# Editing a minibinder against an AraC family ligand binding domain

The binder covers a patch of strands, helices and loops on an AraC family ligand binding domain-containing protein from *Streptomyces chrestomyceticus*. This surface mixes aliphatic and aromatic side chains with scattered charges.

Target sequence, possibly one domain of the protein: MTTADGWVRYWRDGDRPVEAMHAHFFDHVYPPHSHHSYSFAITDAGAQSFHCRGGTHTSGAGMVMAFNPAEVHDGWPAADLGYRYRIMHIGPSVVSDMISDATEGRTGALPLFPDTPY

Starting binder, 94 residues: MIPVPIILFVLYKKKGNAFKAAIITAPAPGIASVLSAMMDLAMSDEEITEEDEKEVEEKILKVYEELRKKGNYELIKKRRGNRKIILIRRVKKR

This is the structural model for those sequences.
């Protein structure tokens, strides 16, 4: 367990490109960045603001953030207590495999999630 | 009115440190509750039980029922080996 500056817990799948993080940050600022994965997060407490797709958004408690592969985004605290959240990064190959399994082998384009946050 | 939502729920029953669940979500009533439940399962050290599976499925079905009020969606359930897959997607009109 980390101290008053915040805390982070990580999980990684050994076989597939899936990972997760549960964190609380008081003052942490993410510079603009992107991932090769889809990213889905839920804000548990506080709030995080971010730029994405030419807009500025705020994810407060109970809201979901979604980022498509290669989507540039950042993040900064938007509440006095910072922000606490859980995030999962899911590799495009995992998403493609799951859709193929569910649709009996149809290989459609990878999905694009148009909204964030919600 | 709506982006095409994709909700995927994958349950992995695997020994060791493998994640037990993976989720793809989109805007829908109740989706935060589904996402929260799934992330709790994914970050747990314990094996996913049949009760855990049923609880998450019930939440997903609730989301599906709400989505049907707003558009044409289908729900697809598959079990592939040690994986259970639930997909909700918008049905396109041809």
């Amino acid at each position: 367990m980390t101290t008053a500056d915040g805390w982070v817990r990580y999980w990684r799948d050994g076989d597939r490109p899936v990972e997760a993080m549960h964190a609380h940050f008081f003052d942490h600022v993410y510079p603009p960045h992107s991932h090769h994965s889809y990213s889905f997060a839920i804000t548990d407490a506080g709030a995080q603001s971010f730029h994405c797709r030419g807009g500025t958004h705020t994810s407060g408690a109970g809201m979901v953030m979604a980022f498509n592969p290669a989507e540039v985004h950042d993040g900064w605290p938007a509440a006095d207590l910072g922000y606490r959240y859980r995030i999962m990064h899911i590799g495009p190959s995992v998403v493609s495999d799951m859709i193929s399994d569910a649709t009996e082998g149809r290989t459609g384009a990878l999905p694009l999630f148009p909204d964030t946050p919600y | 009115m709506i982006p095409v939502p994709i909700i995927l729920f994958v349950l992995y029953k695997k020994k060791g440190n493998a994640f037990k669940a993976a989720i793809i979500t989109a805007p829908a009533p109740g989706i935060a509750s589904v996402l929260s439940a799934m992330m709790d399962l994914a970050m747990s050290d314990e094996e996913i039980t049949e009760e855990d599976e049923k609880e998450v499925e019930e939440k997903i079905l609730k989301v599906y029922e709400e989505l049907r009020k707003k558009g044409n969606y289908e729900l697809i359930k598959k079990r592939r080996g040690n994986r259970k897959i639930i997909l909700i997607r918008r049905v396109k009109k041809r």

All structures and changes in binding here come from computation, not experiment. Each mutant is compared with the parent, the best design so far. Edits always refer to the binder.

## I23T + M43H + R83Q + L87K

Binder Met43, in the helix, rests against target Trp11, Ala20 and Arg86. In the strands, Arg83 pairs with target Asp101, Leu87 meets target Ala102, and Ile23 grazes the surface.

Predicted affinity falls steeply. No reliable complex emerges, so the cause is unclear, though making three hydrophobic positions polar may be costly.

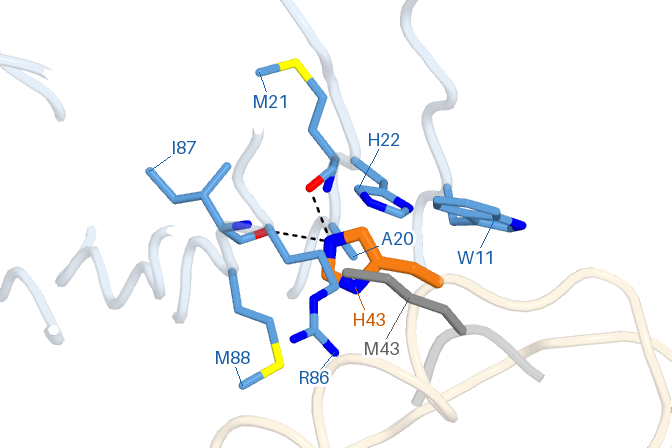
M43H near target Trp11, Ala20 and Arg86, with the old side chain gray, the new one orange and target residues blue. Only one of the repeated predictions is pictured each time, with dashes for its possible hydrogen bonds; a bond that most other predictions lack is treated as absent in the text.

## V10F + A32I + M43I + R89D

Binder Met43 changes along with strand residues Val10, which touches target Met98, and Arg89, near target Arg106. Helical Ala32 skims target Ile42, Gly62 and Val64.

This mutant badly underperforms in silico. Its placement is too uncertain to reveal which edit is responsible.

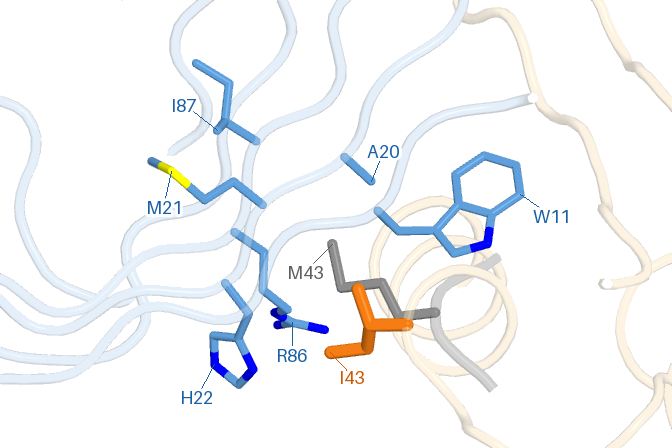
M43I beside target Trp11, Ala20 and Arg86.

## N17Q + P27V

Both positions lie in binder loops. Pro27 contacts target Asp115 and Tyr118, while Asn17 has no lasting partner.

Predicted affinity falls. Val27 keeps only Tyr118, Gln17 remains free, and the binder shifts. Proline's rigid ring may help hold this loop in place.

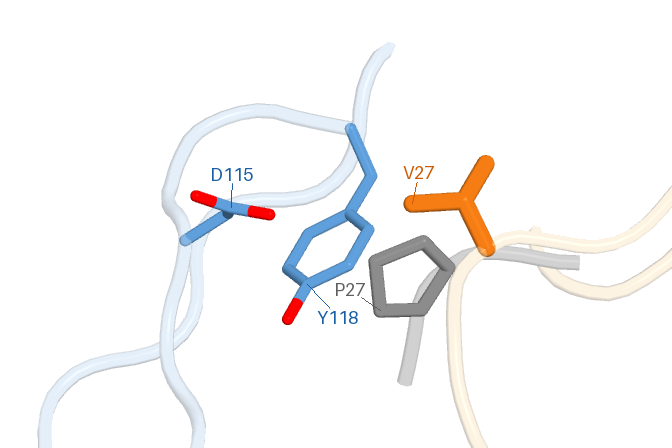
P27V with target Asp115 and Tyr118.

## L8A + V10R

Leu8 and Val10, on the binder's first strand, both lie against target Met98.

The mutant outperforms its parent in silico and replaces it. Ala8 hardly reaches Met98, but Arg10 maintains that contact, presumably through its aliphatic stem. Its charge sits near target Arg16, normally a liability, so the contacts do not readily explain the gain.

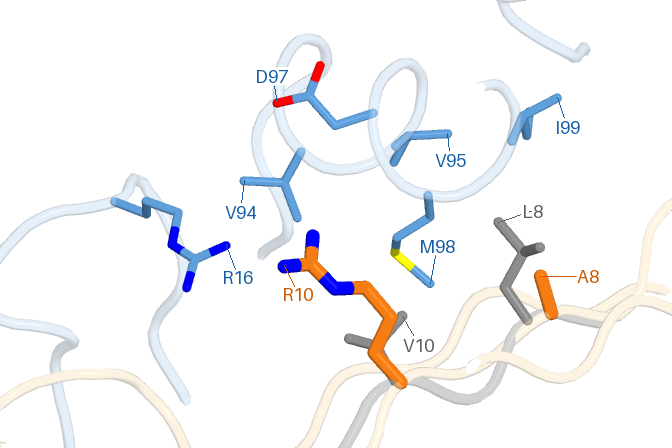
V10R and L8A near target Arg16, Asp97 and Met98.

## N17E + A32M + R80K + I85Y

Binder Asn17 now forms a backbone hydrogen bond with target Gly14, and Ala32 makes only glancing contacts. On the strands, Arg80 brushes target Asp101, and Ile85 covers target Asp101 and Ala102.

Predicted affinity drops sharply. Lys80 gains a salt bridge to Asp101, Met32 reaches target Ile42 and Gly62, and Tyr85 trades Ala102 for target Met98. However, Glu17 loses its hydrogen bond, as does binder Thr25 with target Tyr118. The added bulk may disturb the wider fit.

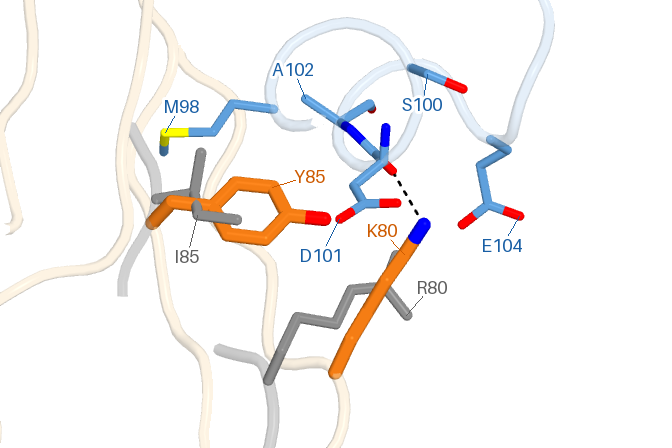
I85Y and R80K around target Met98, Asp101 and Ala102.

## A22L + T25V

On the binder's second strand, Ala22 falls just short of target Met88, Ile90 and Met98. Thr25 touches target Phe40 and hydrogen-bonds through the backbone to target Tyr118.

Predicted affinity rises, and both edits carry forward. Leu22 reaches target Val18, Met88 and Met98, plausibly filling a hydrophobic gap. Val25 retains Phe40 but not the hydrogen bond, while binder Arg10 gains a salt bridge to target Asp101.

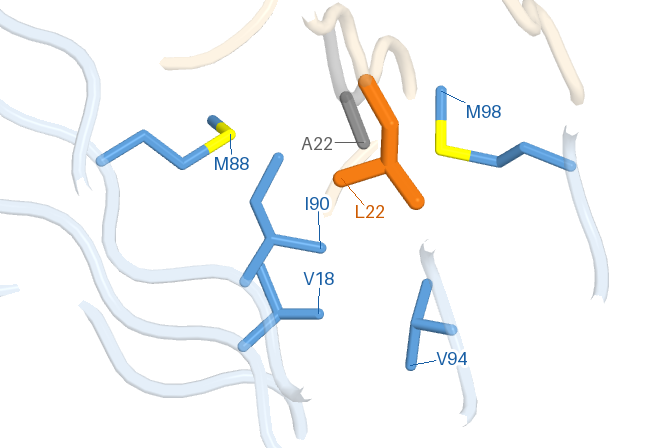
A22L among target Val18, Met88 and Met98.

## P5T + A8I

Binder Pro5, in the N-terminal loop, sits against target Ile99 and Pro111. Ala8 only grazes target Met98.

Predicted affinity is essentially unchanged, and the parent stays. Ile8 engages Met98 and Ile99 while Thr5 disengages, so gain and loss may cancel.

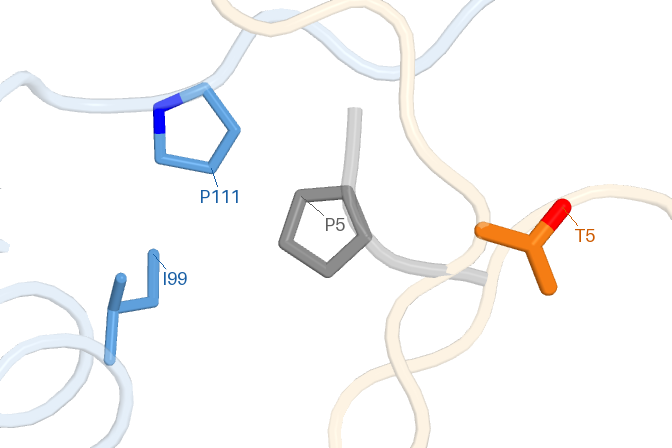
P5T near target Ile99 and Pro111.

## S36D + R83L

Ser36, in the binder's helix, hydrogen-bonds to target Arg86. Binder Arg83 forms a salt bridge with target Asp101.

The mutant roughly matches the parent in silico and is set aside. Asp36 keeps a backbone hydrogen bond and forms a salt bridge with Arg86, but approaches the like charge of target Asp44. Leu83 has no stable partner. One ion pair may compensate for the other.

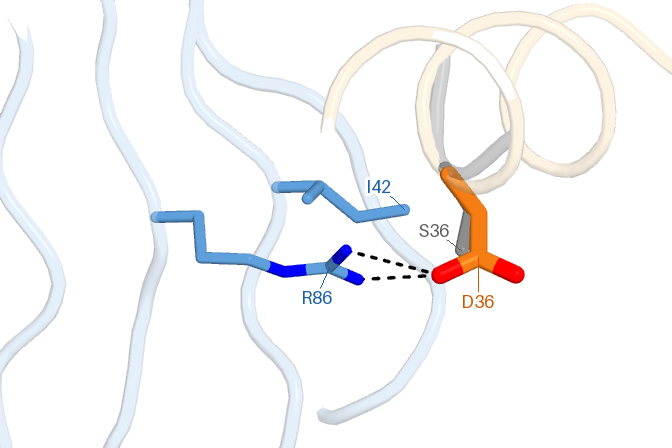
S36D beside target Ile42 and Arg86.

## F19W + R83H

Binder loop residue Phe19 spreads across target Trp11, Arg12, Asp13, Val18, Glu19, Ala20 and Met88. Arg83 pairs with target Asp101.

This mutant underperforms in silico. Trp19 touches only target Asp13 and Arg16, and His83 loses the salt bridge. The larger ring may not fit where phenylalanine does.

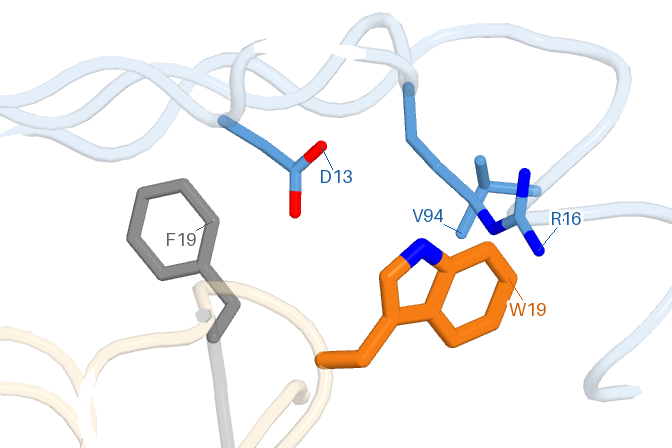
F19W near target Asp13 and Arg16, with the old binder overlaid on the new pose.

## F19Y + A32I

The edits enlarge binder Phe19, with its broad contact, and Ala32, which skims target Ile42, Gly62 and Val64.

The fall in predicted affinity is large. Ile32 engages all three neighbors, but Tyr19 touches only target Arg16. The hydroxyl may be hard to accommodate, or Ile32 may crowd the helix, since every mutant enlarging Ala32 fares poorly.

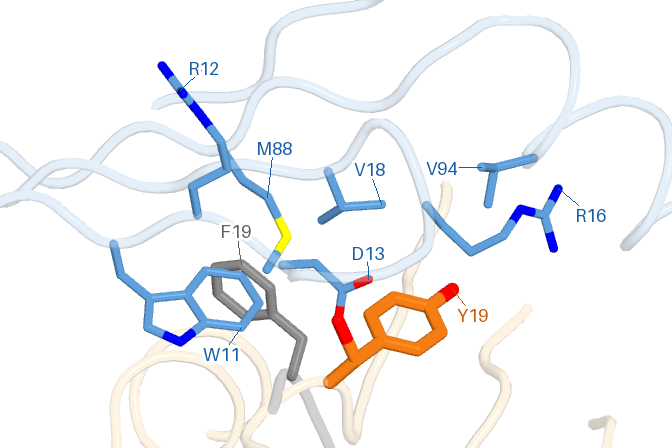
F19Y with target Trp11, Asp13, Arg16 and Val18.

## M1R + K15L + S36W + I85N

Binder loop residues Met1 and Lys15 have no steady contacts. Ser36 hydrogen-bonds to target Arg86, and Ile85 covers target Asp101 and Ala102.

Predicted affinity falls. Arg1 reaches target Leu112, Leu15 stays free, and Asn85 hydrogen-bonds to Asp101 but loses Ala102. Trp36 leaves Arg86 for target Ile42 and Asp44, probably sacrificing a useful polar anchor.

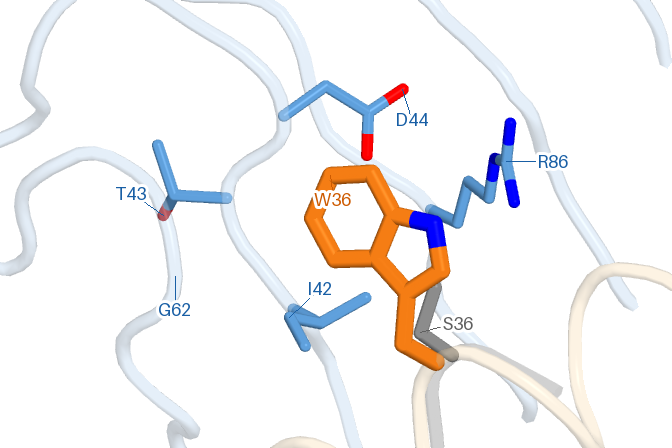
S36W among target Ile42, Asp44 and Arg86.

## A8P + I85L

Both are binder strand positions, with Ala8 brushing target Met98 and Ile85 lying on target Asp101 and Ala102.

The mutant underperforms its parent in silico. Both positions keep their partners, so their contacts offer no explanation. Strand stability may suffer, because proline lacks a backbone NH and leucine favors strands less than isoleucine does.

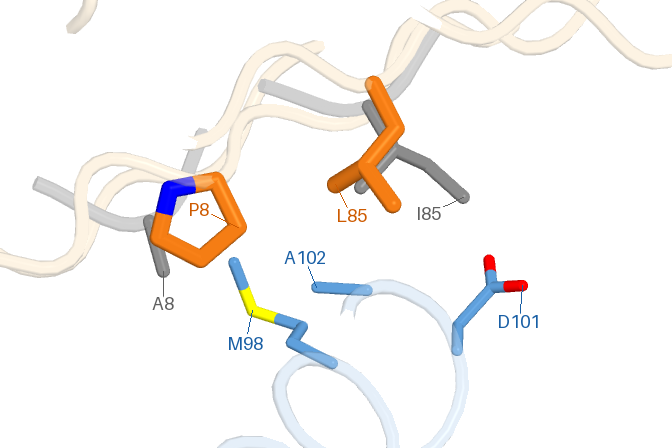
I85L and A8P near target Met98, Asp101 and Ala102.

## P27S + M38L

Binder Pro27 now rests on target Pro114 and Tyr118, and helical Met38 touches target Met88.

Predicted affinity declines. Ser27 exchanges Pro114 for target Asp115, and Leu38 loses contact. A looser loop could again contribute.

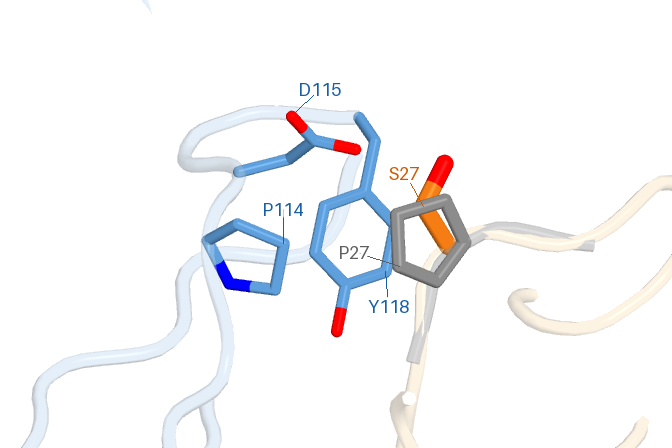
P27S with target Pro114, Asp115 and Tyr118.

## I31L + S36V

In the binder's helix, Ile31 lightly touches target Val64 and Tyr118, while Ser36 hydrogen-bonds to target Arg86.

The mutant underperforms by a wide margin in silico. Leu31 sits closer to its neighbors and Val36 contacts target Ile42 and Arg86, but the hydrogen bonds vanish and the binder shifts. Nonpolar contact seems a poor substitute here.

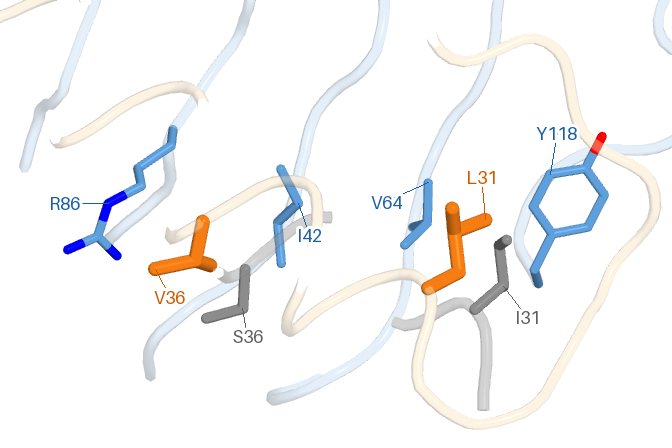
S36V and I31L near target Ile42, Val64, Arg86 and Tyr118.

## V4K + A26Q + L35Y + S36T

Binder loop residues Val4 and Ala26 both touch target Phe113. In the helix, Leu35 meets target Ile42 and Val64, and Ser36 bonds to target Arg86.

Predicted affinity falls markedly. Lys4 and Gln26 leave Phe113, Tyr35 adds target Phe40, and the binder moves. Thr36 touches Arg86 without hydrogen-bonding, suggesting that a hydroxyl alone is not enough, though the other edits may share the blame.

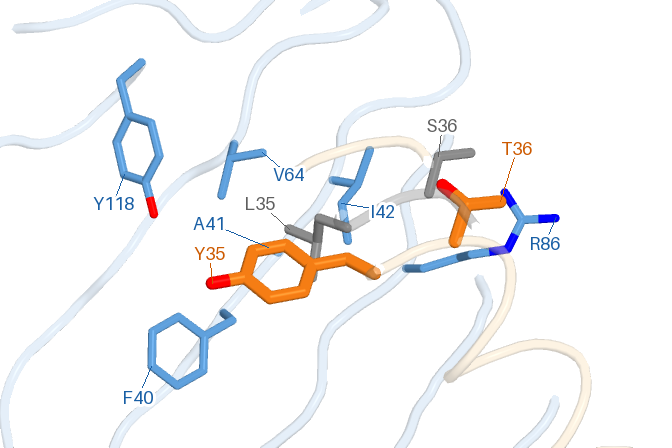
L35Y and S36T near target Phe40, Ile42, Val64 and Arg86.

## A8L + F9V + F19P + I24V

Binder Ala8 and Phe9 graze target Met98, and Phe19 spans the patch around target Val18. Ile24, on the second strand, contacts target Phe40, Val95, Ile99 and Phe113.

Predicted affinity rises, making this the new parent. Leu8 engages Met98 and Ile99, Val9 remains marginal, Val24 keeps both phenylalanines, and Pro19 touches only Val18. Binder Met43 gains target Ala20, Met21 and His22. Unlike the larger rings, compact proline may let the binder settle better, although no edit can be credited alone.

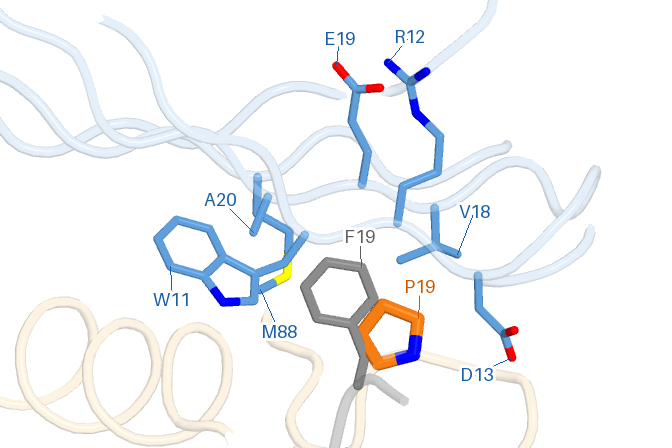
F19P with target Trp11, Val18 and Ala20.

## A26V + P27G

In the binder's loop, Ala26 touches target Phe113, and Pro27 lies on target Pro114 and Tyr118.

The mutant underperforms in silico. Val26 adds Tyr118, but Gly27 scarcely reaches it. Glycine's flexibility probably costs more than valine adds, consistent with the other Pro27 replacements.

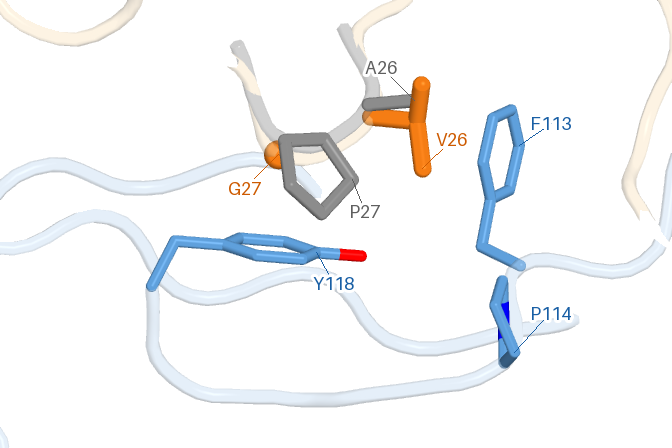
A26V and P27G beside target Phe113, Pro114 and Tyr118.

## What the target wants

The best design is the A8L + F9V + F19P + I24V mutant, which far outperforms the start in silico and has a confidently modelled interface. With Leu8 restored, its net edits are F9V + V10R + F19P + A22L + I24V + T25V.

Final binder: MIPVPIILVRLYKKKGNAPKALIVVAPAPGIASVLSAMMDLAMSDEEITEEDEKEVEEKILKVYEELRKKGNYELIKKRRGNRKIILIRRVKKR

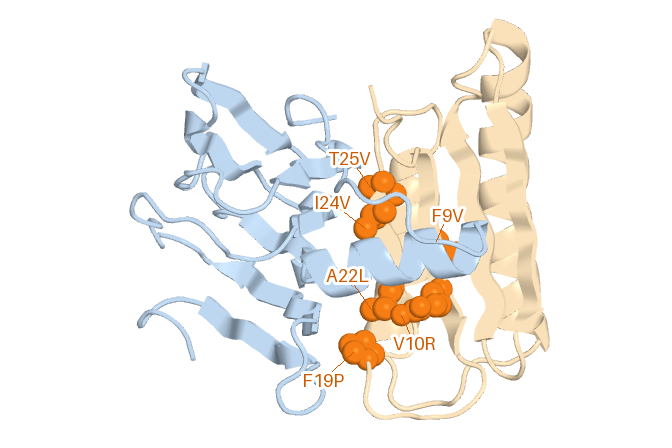
The final complex, with the target pale blue, the binder pale orange and side chains that differ from the start as orange spheres.

The predictions favor a largely hydrophobic interface, though grouped edits leave individual contributions uncertain. Binder Leu8 and Leu22 cover target Met98, while Val4, Pro5, Val24 and Ala26 gather around target Phe113. Along the binder's helix, Leu35, Met39 and Met43 supply nonpolar contacts with target Val64, Met88 and Trp11, respectively. Proline suits binder positions 19 and 27.

Charged target residues call for polar partners. Binder Ser36 and Asp40 hold target Arg86, with aspartate apparently tolerated at 36. Binder Arg10, Lys78, Arg80 and Arg83 complement the acidic patch of target Asp97, Asp101 and Glu104, beside which binder Ile85 and Leu87 cover target Ala102.

The predictions discourage rings larger than phenylalanine at binder position 19, added bulk at 32, loss of hydrogen bonding at 36, and replacement of Pro27 or Ile85.